User: What is the target, and where does the binder sit?

Model: It is SFRICE_008027 from Caligidae, possibly a single domain of it. The minibinder covers a helical surface and pairs with a target strand on either side. All structures and outcomes here come from computation, not from measurement.

User: The target sequence is: MKLNANTKILGSRISLVPYVDAHVPTYHEWMKDPEILELTGSEPLTLEEEYEMVSTWRDSEDKLTFIVLEGDRLIGDTNVYFGPDADFRFGEVEIMIAERTARRKGYGWEAMHLMITYVLQAFPRLQYLVAKIKAYNAPSIAMFEKMGFREAERSEVFMKLP

The starting binder is: QDPDPDPDPDFDISFYFFKKKVESNGNERIFLLGNESYDPDTDKKVKIELVIIIEYDDDGNPVDAVAIYYDDDDGKKKIPIKFVFQ

Predicted structure:
């Protein structure tokens, strides 16, 4: 999305920054890892295709992307998908800490709090968030459950919010 | 997500409910509600999973925020947040 193109979000140990061309060489190296491709449901791209994807994601009407930094070090990304109808009542959140040496330091936890805070202020109609996680991804499930995410009843309860 | 005609089940997680309150100082307080923790042998506890407080400038732009949560081992924790626009 274009909304966050000039926005940085500063935490205590990490920050969120817009995804730009300078990040692509590092992002492309992450996407060579078969583990990352499987966990994210991604297909491998050429370097040229990865550069084109920066513009595609910027111009999207329903995908919001930040790169996660530890100081100046790129360590991953976080996304929210709002869906094709773009009514902004819900969003699907994603977080990837791609750098192995940056994992299990609480950076995904902090990044998700930064992203959730941003989307709640930027999208006043937002009512709930969804995380779709592979059943074998126990670390991601545990993090989201600790944050307060629960297996939701897929019921009309969401439609009755004041 | 992969289109898979016979996949392993995905595990879906949703965060249900945001309640917004404007405080007397103009700050926005957002509550993310978790399930109530209940033990029938003790007093019922209502658990708020996350509180987000957002400070706005006079133009209505967010400047600072704090995310407040409870850690079972360390008690109340805060994540300070700053918005920077260029």
């Amino acid at each position: 999305m274009k909304l966050n193109a000039n926005t940085k979000i500063l935490g205590s140990r990490i920050s969120l920054v817009p995804y730009v061309d300078a990040h692509v060489p590092t992002y492309h190296e992450w996407m060579k890892d078969p583990e990352i491709l499987e966990l994210t449901g991604s297909e491998p791209l050429t370097l040229e295709e990865e550069y084109e994807m920066v513009s595609t994601w910027r111009d999207s009407e329903d995908k919001l992307t930040f790169i996660v930094l530890e100081g100046d070090r790129l360590i991953g990304d976080t996304n929210v998908y709002f869906g094709p109808d773009a009514d902004f009542r819900f969003g699907e959140v994603e977080i990837m800490i791609a750098e192995r040496t940056a994992r299990r330091k609480g950076y995904g936890w902090e990044a998700m709090h930064l992203m959730i805070t941003y989307v709640l202020q930027a999208f006043p109609r937002l009512q709930y968030l969804v995380a779709k996680i592979k059943a074998y991804n126990a670390p991601s499930i545990a993090m989201f459950e600790k944050m307060g995410f629960r297996e939701a009843e897929r019921s009309e309860v969401f439609m009755k919010l004041p | 997500q992969d289109p898979d005609p016979d996949p392993d089940p995905d595990f879906d997680i949703s965060f249900y409910f945001f309640k917004k309150k404007v405080e007397s100082n103009g700050n926005e307080r957002i509550f993310l509600l978790g399930n109530e923790s209940y033990d029938p042998d003790t007093d019922k506890k209502v658990k708020i999973e996350l509180v987000i407080i957002i400070e706005y400038d006079d133009d209505g732009n967010p400047v600072d925020a704090v995310a407040i949560y409870y850690d079972d081992d360390d008690g109340k924790k805060k994540i300070p947040i700053k918005f920077v626009f260029q």

The first trial makes F11L, I13L and I79V. Binder Phe11 touches target Ile141 and Glu151, Ile13 touches target Phe149 and Arg150, and Ile79 target His113. Is complex formation favoured or disfavoured?

Model: Favoured, by prediction, so this becomes the parent sequence. Binder Leu11 and Leu13 retain their backbone hydrogen bonds, Leu13 adds target Ile133 and Glu151, and Val79 keeps target His113. Leucine may fit better, though no substitution is isolated.

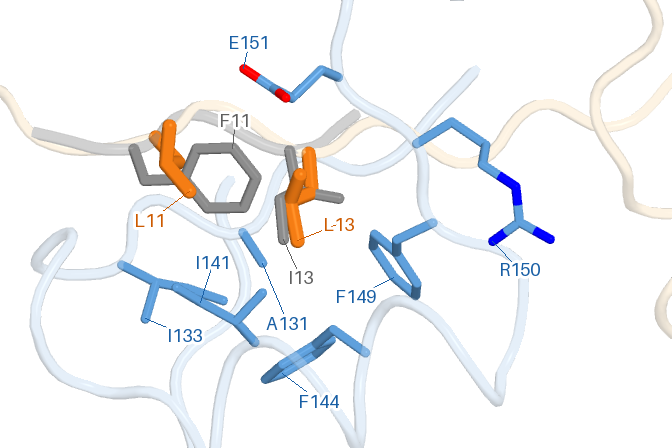
F11L and I13L, old side chains gray and new orange, with target residues including Ile133, Ile141 and Phe149 in blue. In every panel, a dashed line is a polar contact in that particular model; the description keeps to bonds found in a majority of the models.

User: Should Q1H, L33Q and L50F be avoided? Binder Gln1 grazes target Glu43, while the leucines meet target Leu120 and His113.

Model: Yes, predicted binding drops sharply. Binder Phe50 keeps target His113, but Gln33 leaves target Leu120, and polar bonds to target Trp109 and Lys146 disappear. Lost hydrophobic cover or crowding could be responsible.

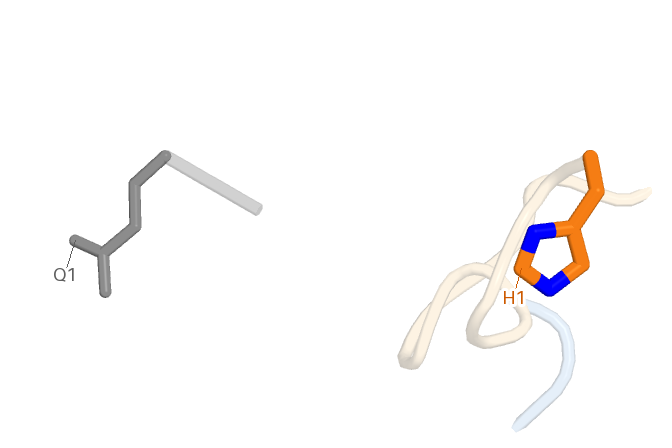
Q1H, with no target residue close enough to draw.

User: Do S37Q, L50R and P62T make a better binder? The serine has no stable partner, the leucine meets target His113, and the proline target Gln121.

Model: No, a far worse one in the prediction. It docks differently, and both contacts go. Arginine's charge probably suits this packed position poorly.

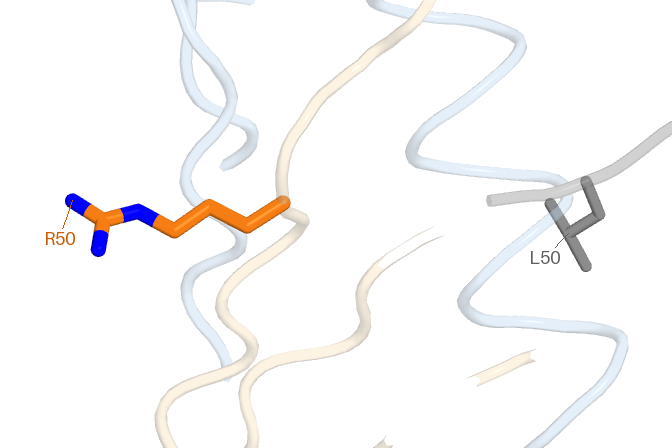
L50R, with no target residue near enough to show.

User: Is complex formation favoured by Y16D, E36V and D39S? The tyrosine rests against target Tyr128, the glutamate brushes target Met159, and the aspartate has no lasting contact.

Model: It is predicted to be strongly disfavoured. The binder sits differently, and none of the new residues holds the target. Losing the aromatic contact is a plausible cause.

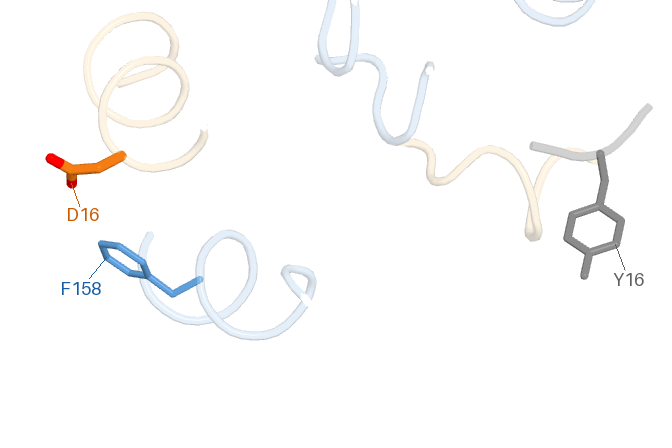
Y16D, with target Phe158.

User: Should L11I, D12E and V79I be avoided? Binder Leu11 contacts target Ile133 and Ile141, Asp12 target Val130 and Lys132, and Val79 target His113.

Model: Not necessarily; they are predicted to be neutral, and the parent sequence stays. Binder Ile11 trades target Ile141 for Ala135, while the other contacts persist, as might be expected of conservative substitutions.

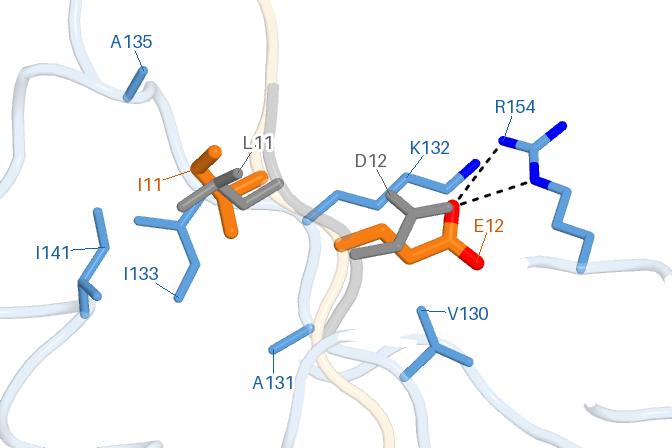
D12E and L11I, with target Val130, Lys132, Ile133 and Ala135.

User: Do D12A, K20L and E49P improve the binder? Its Asp12 touches target Val130 and Lys132, its Lys20 has no steady partner, and its Glu49 forms a salt bridge with target Arg150.

Model: No, predicted binding is far weaker. In a different docking arrangement, binder Leu20 finds target Tyr128, but the alanine and proline hold nothing. Proline removes the charge and, lacking a backbone NH, may disrupt its strand.

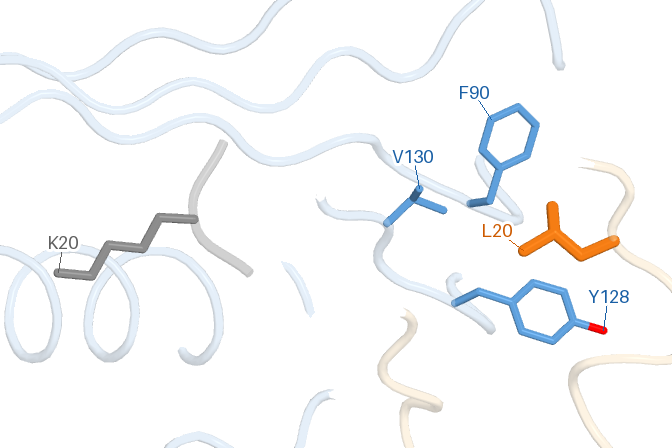
K20L, with target Phe90, Tyr128 and Val130.

User: Do D4F, I54Y and V84R favour or disfavour the complex? Binder Asp4 has no stable contact, Ile54 lies against target Thr117 and Gln121, and Val84 against target Leu10, pairing with target Lys8.

Model: They heavily disfavour it in the prediction. No reliable placement emerges, so contacts cannot explain why. Tyrosine may be too bulky against the helix.

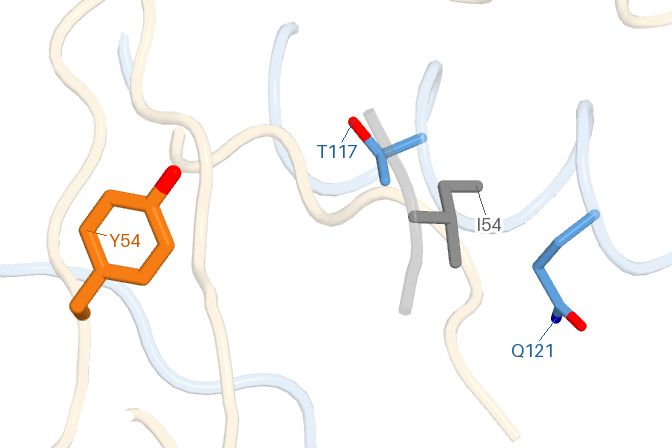
I54Y laid onto the earlier pose, with target Thr117 and Gln121.

User: Should N35D, I54P and K82R be avoided? The asparagine hydrogen-bonds to target Gly148, the isoleucine meets target Thr117 and Gln121, and the lysine pairs with target Leu10.

Model: Yes, expected binding falls steeply. The complex is too uncertain to interpret, though proline within a strand is again a suspect.

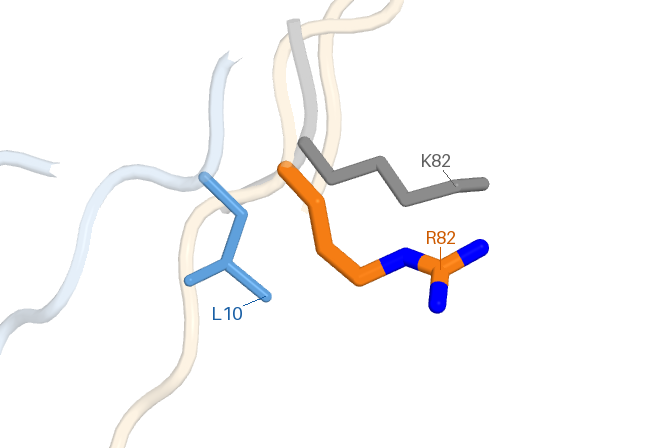
K82R, with target Leu10.

User: Do S37R, V84I and F85L make a better binder? The serine lacks a steady partner, the valine contacts target Lys8 and Leu10, and the phenylalanine target Thr7.

Model: No, it is predicted to be about the same, so they are not kept. Binder Ile84 preserves both contacts, Leu85 only skims the target, and Arg37 lies against target Arg150 despite their like charges. These positions seem fairly tolerant.

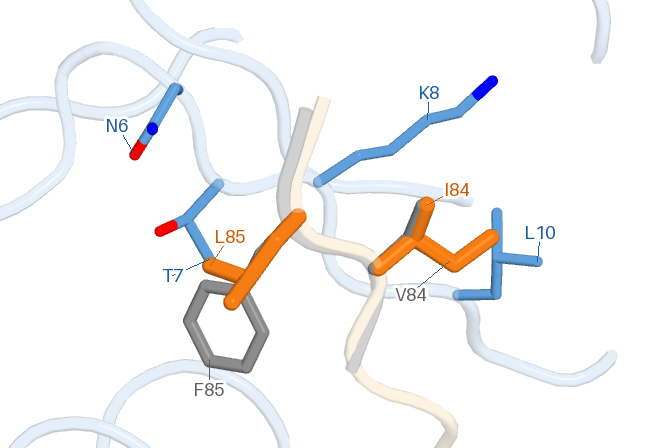
V84I and F85L, with target Asn6, Thr7, Lys8 and Leu10.

User: Is complex formation favoured or disfavoured by P7L, D10N and I52V? The proline has no lasting contact, the aspartate forms a salt bridge with target Lys134, and the isoleucine touches target Thr117.

Model: Favoured, by prediction, and this becomes the parent sequence. Binder Leu7 reaches target Ala135, Asn10 hydrogen-bonds to target Lys134, and Val52 adds target Leu120.

The first strand's pairing also slides by two residues: binder Leu11 bonds to target Ala135 instead of Ile133, binder Pro9 pairs with target Tyr136, and binder Asp12 takes over the salt bridge. The extended pairing may explain the gain, but the three substitutions share the credit.

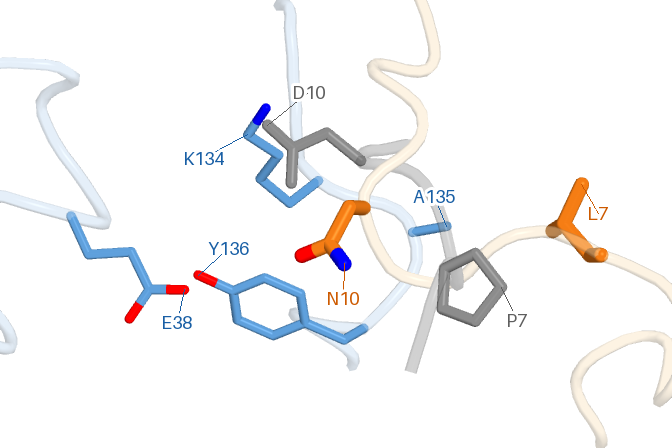
D10N and P7L, with target Glu38, Lys134, Ala135 and Tyr136.

User: Should D12R, Y69V and F85H be avoided? The aspartate bridges to target Lys134, the tyrosine hydrogen-bonds to target Trp109, and the phenylalanine touches target Thr7.

Model: Yes, modelled binding drops greatly. The binder shifts, and its Arg12 bridges to target Glu151. Its Val69 still touches target Trp109 without the hydrogen bond, and its Pro9 loses its pairing. Those losses probably outweigh the new bridge.

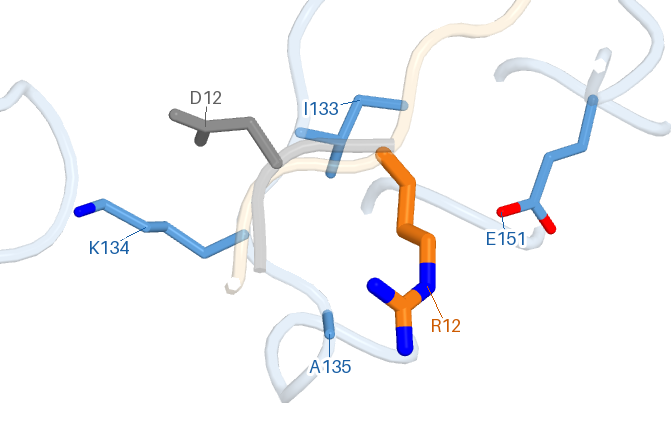
D12R, with target Ile133, Lys134, Ala135 and Glu151.

User: Do P9V, D12R and Q86N improve the binder? The proline pairs with target Ala135 and Tyr136, the aspartate bridges to target Lys134, and the glutamine bonds to target Asn6.

Model: No, it is predicted to be worse. Binder Asn86 keeps its backbone bond, but the salt bridge goes and the first strand slips back to its earlier pairing, perhaps because the proline and the acid are lost together.

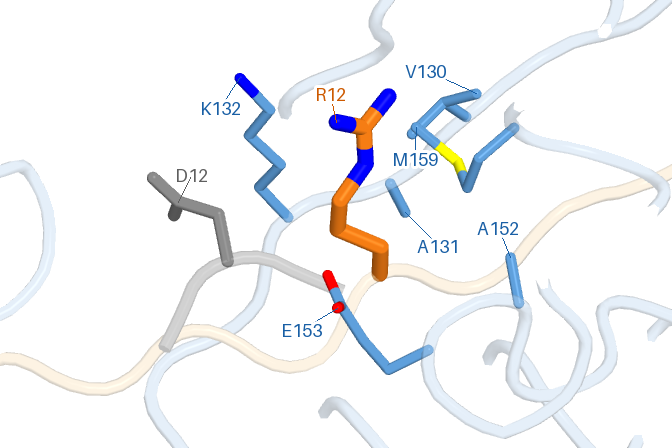
D12R, with target Val130, Lys132 and Ala152.

User: Do L11Q, D12L and V79A favour the complex? The leucine bonds to target Ala135, the aspartate to target Lys134, and the valine touches target His113.

Model: They are predicted to disfavour it. Binder Gln11 keeps the backbone bond, Leu12 touches target Lys134 without a salt bridge, and Ala79 loses target His113. Either loss could matter.

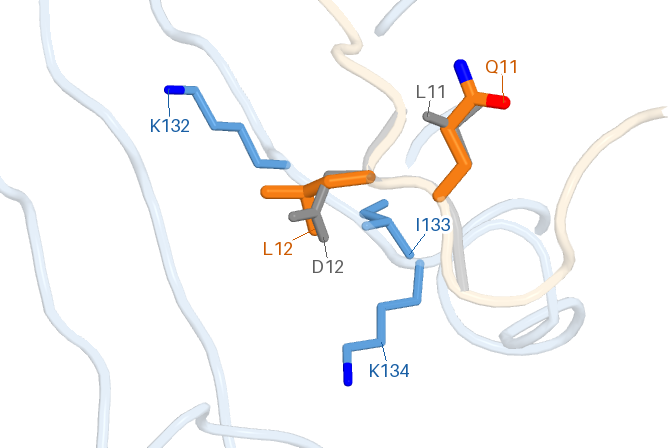
D12L and L11Q, with target Lys132, Ile133 and Lys134.

User: Should N10M, D12N and L33W be avoided? The asparagine and aspartate both engage target Lys134, and the leucine meets target Leu120.

Model: Yes, predicted binding drops. Binder Met10 lies against target Lys134, Asn12 makes only glancing contacts, and Trp33 moves to target Phe158. The strand slips back again, possibly because its polar links to that lysine are gone.

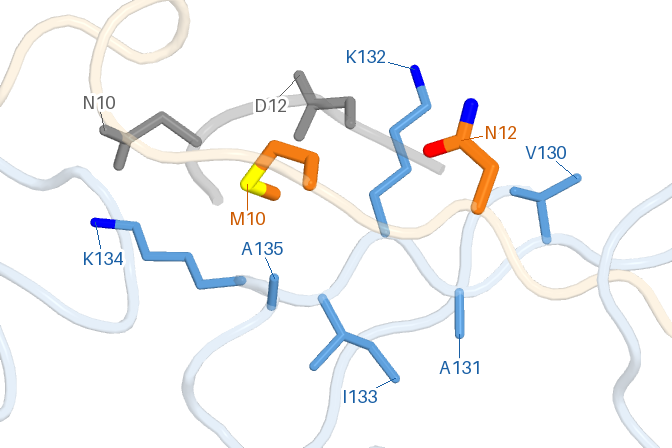
D12N and N10M, with target Lys132, Ile133 and Lys134.

User: Do E36Q, P80D and F83I make a better binder? The glutamate grazes target Lys160, the proline brushes target Leu10 to Ser12, and the phenylalanine rests against target Thr117, Tyr118 and Gln121.

Model: No, it is predicted to be far worse. Its placement is too uncertain for contacts to explain the result, though isoleucine may cover the target helix less well than the aromatic ring does.

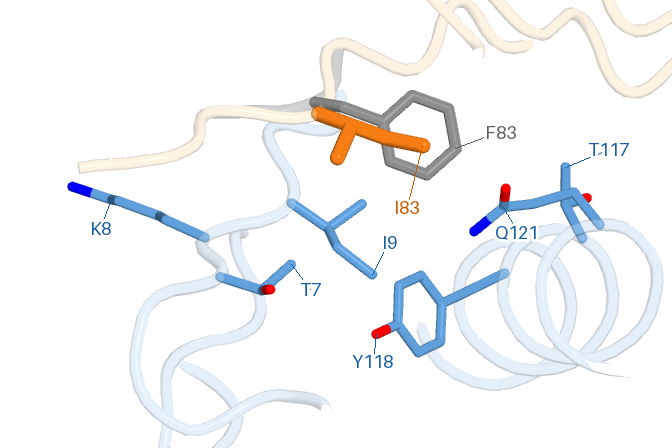
F83I, with target Ile9, Thr117, Tyr118 and Gln121.

User: Which design is best overall, and what does this target want?

Model: The best carries P7L, D10N, F11L, I13L, I52V and I79V, and is predicted to bind far better than the start: QDPDPDLDPNLDLSFYFFKKKVESNGNERIFLLGNESYDPDTDKKVKIELVVIIEYDDDGNPVDAVAIYYDDDDGKKKVPIKFVFQ

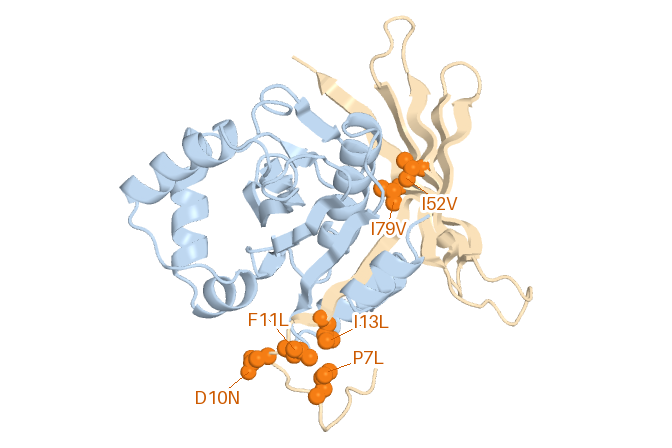
The final complex, target pale blue and binder pale orange, with side chains that differ from the start as orange spheres.

The predictions favour backbone pairing along both edges: binder residues 9 to 19 against target Gln127 to Tyr136, and binder Lys82, Val84 and Gln86 against target Leu10, Lys8 and Asn6. Between them, they favour hydrophobic side chains at binder positions 33, 50, 52, 54, 79, 81 and 83, covering the target helix from His113 to Gln121.

The favoured polar partners are binder Asp12, Glu49 and Asp71 opposite target Lys134, Arg150 and Lys146, and binder Tyr69 beside target Trp109.

Designs fare worse in the predictions when they lose the acid at binder position 12 or the aromatic at 16 or 83, put proline into a strand, or bring polar or much bulkier residues into the hydrophobic face. Since every trial combines substitutions, these preferences remain inferences.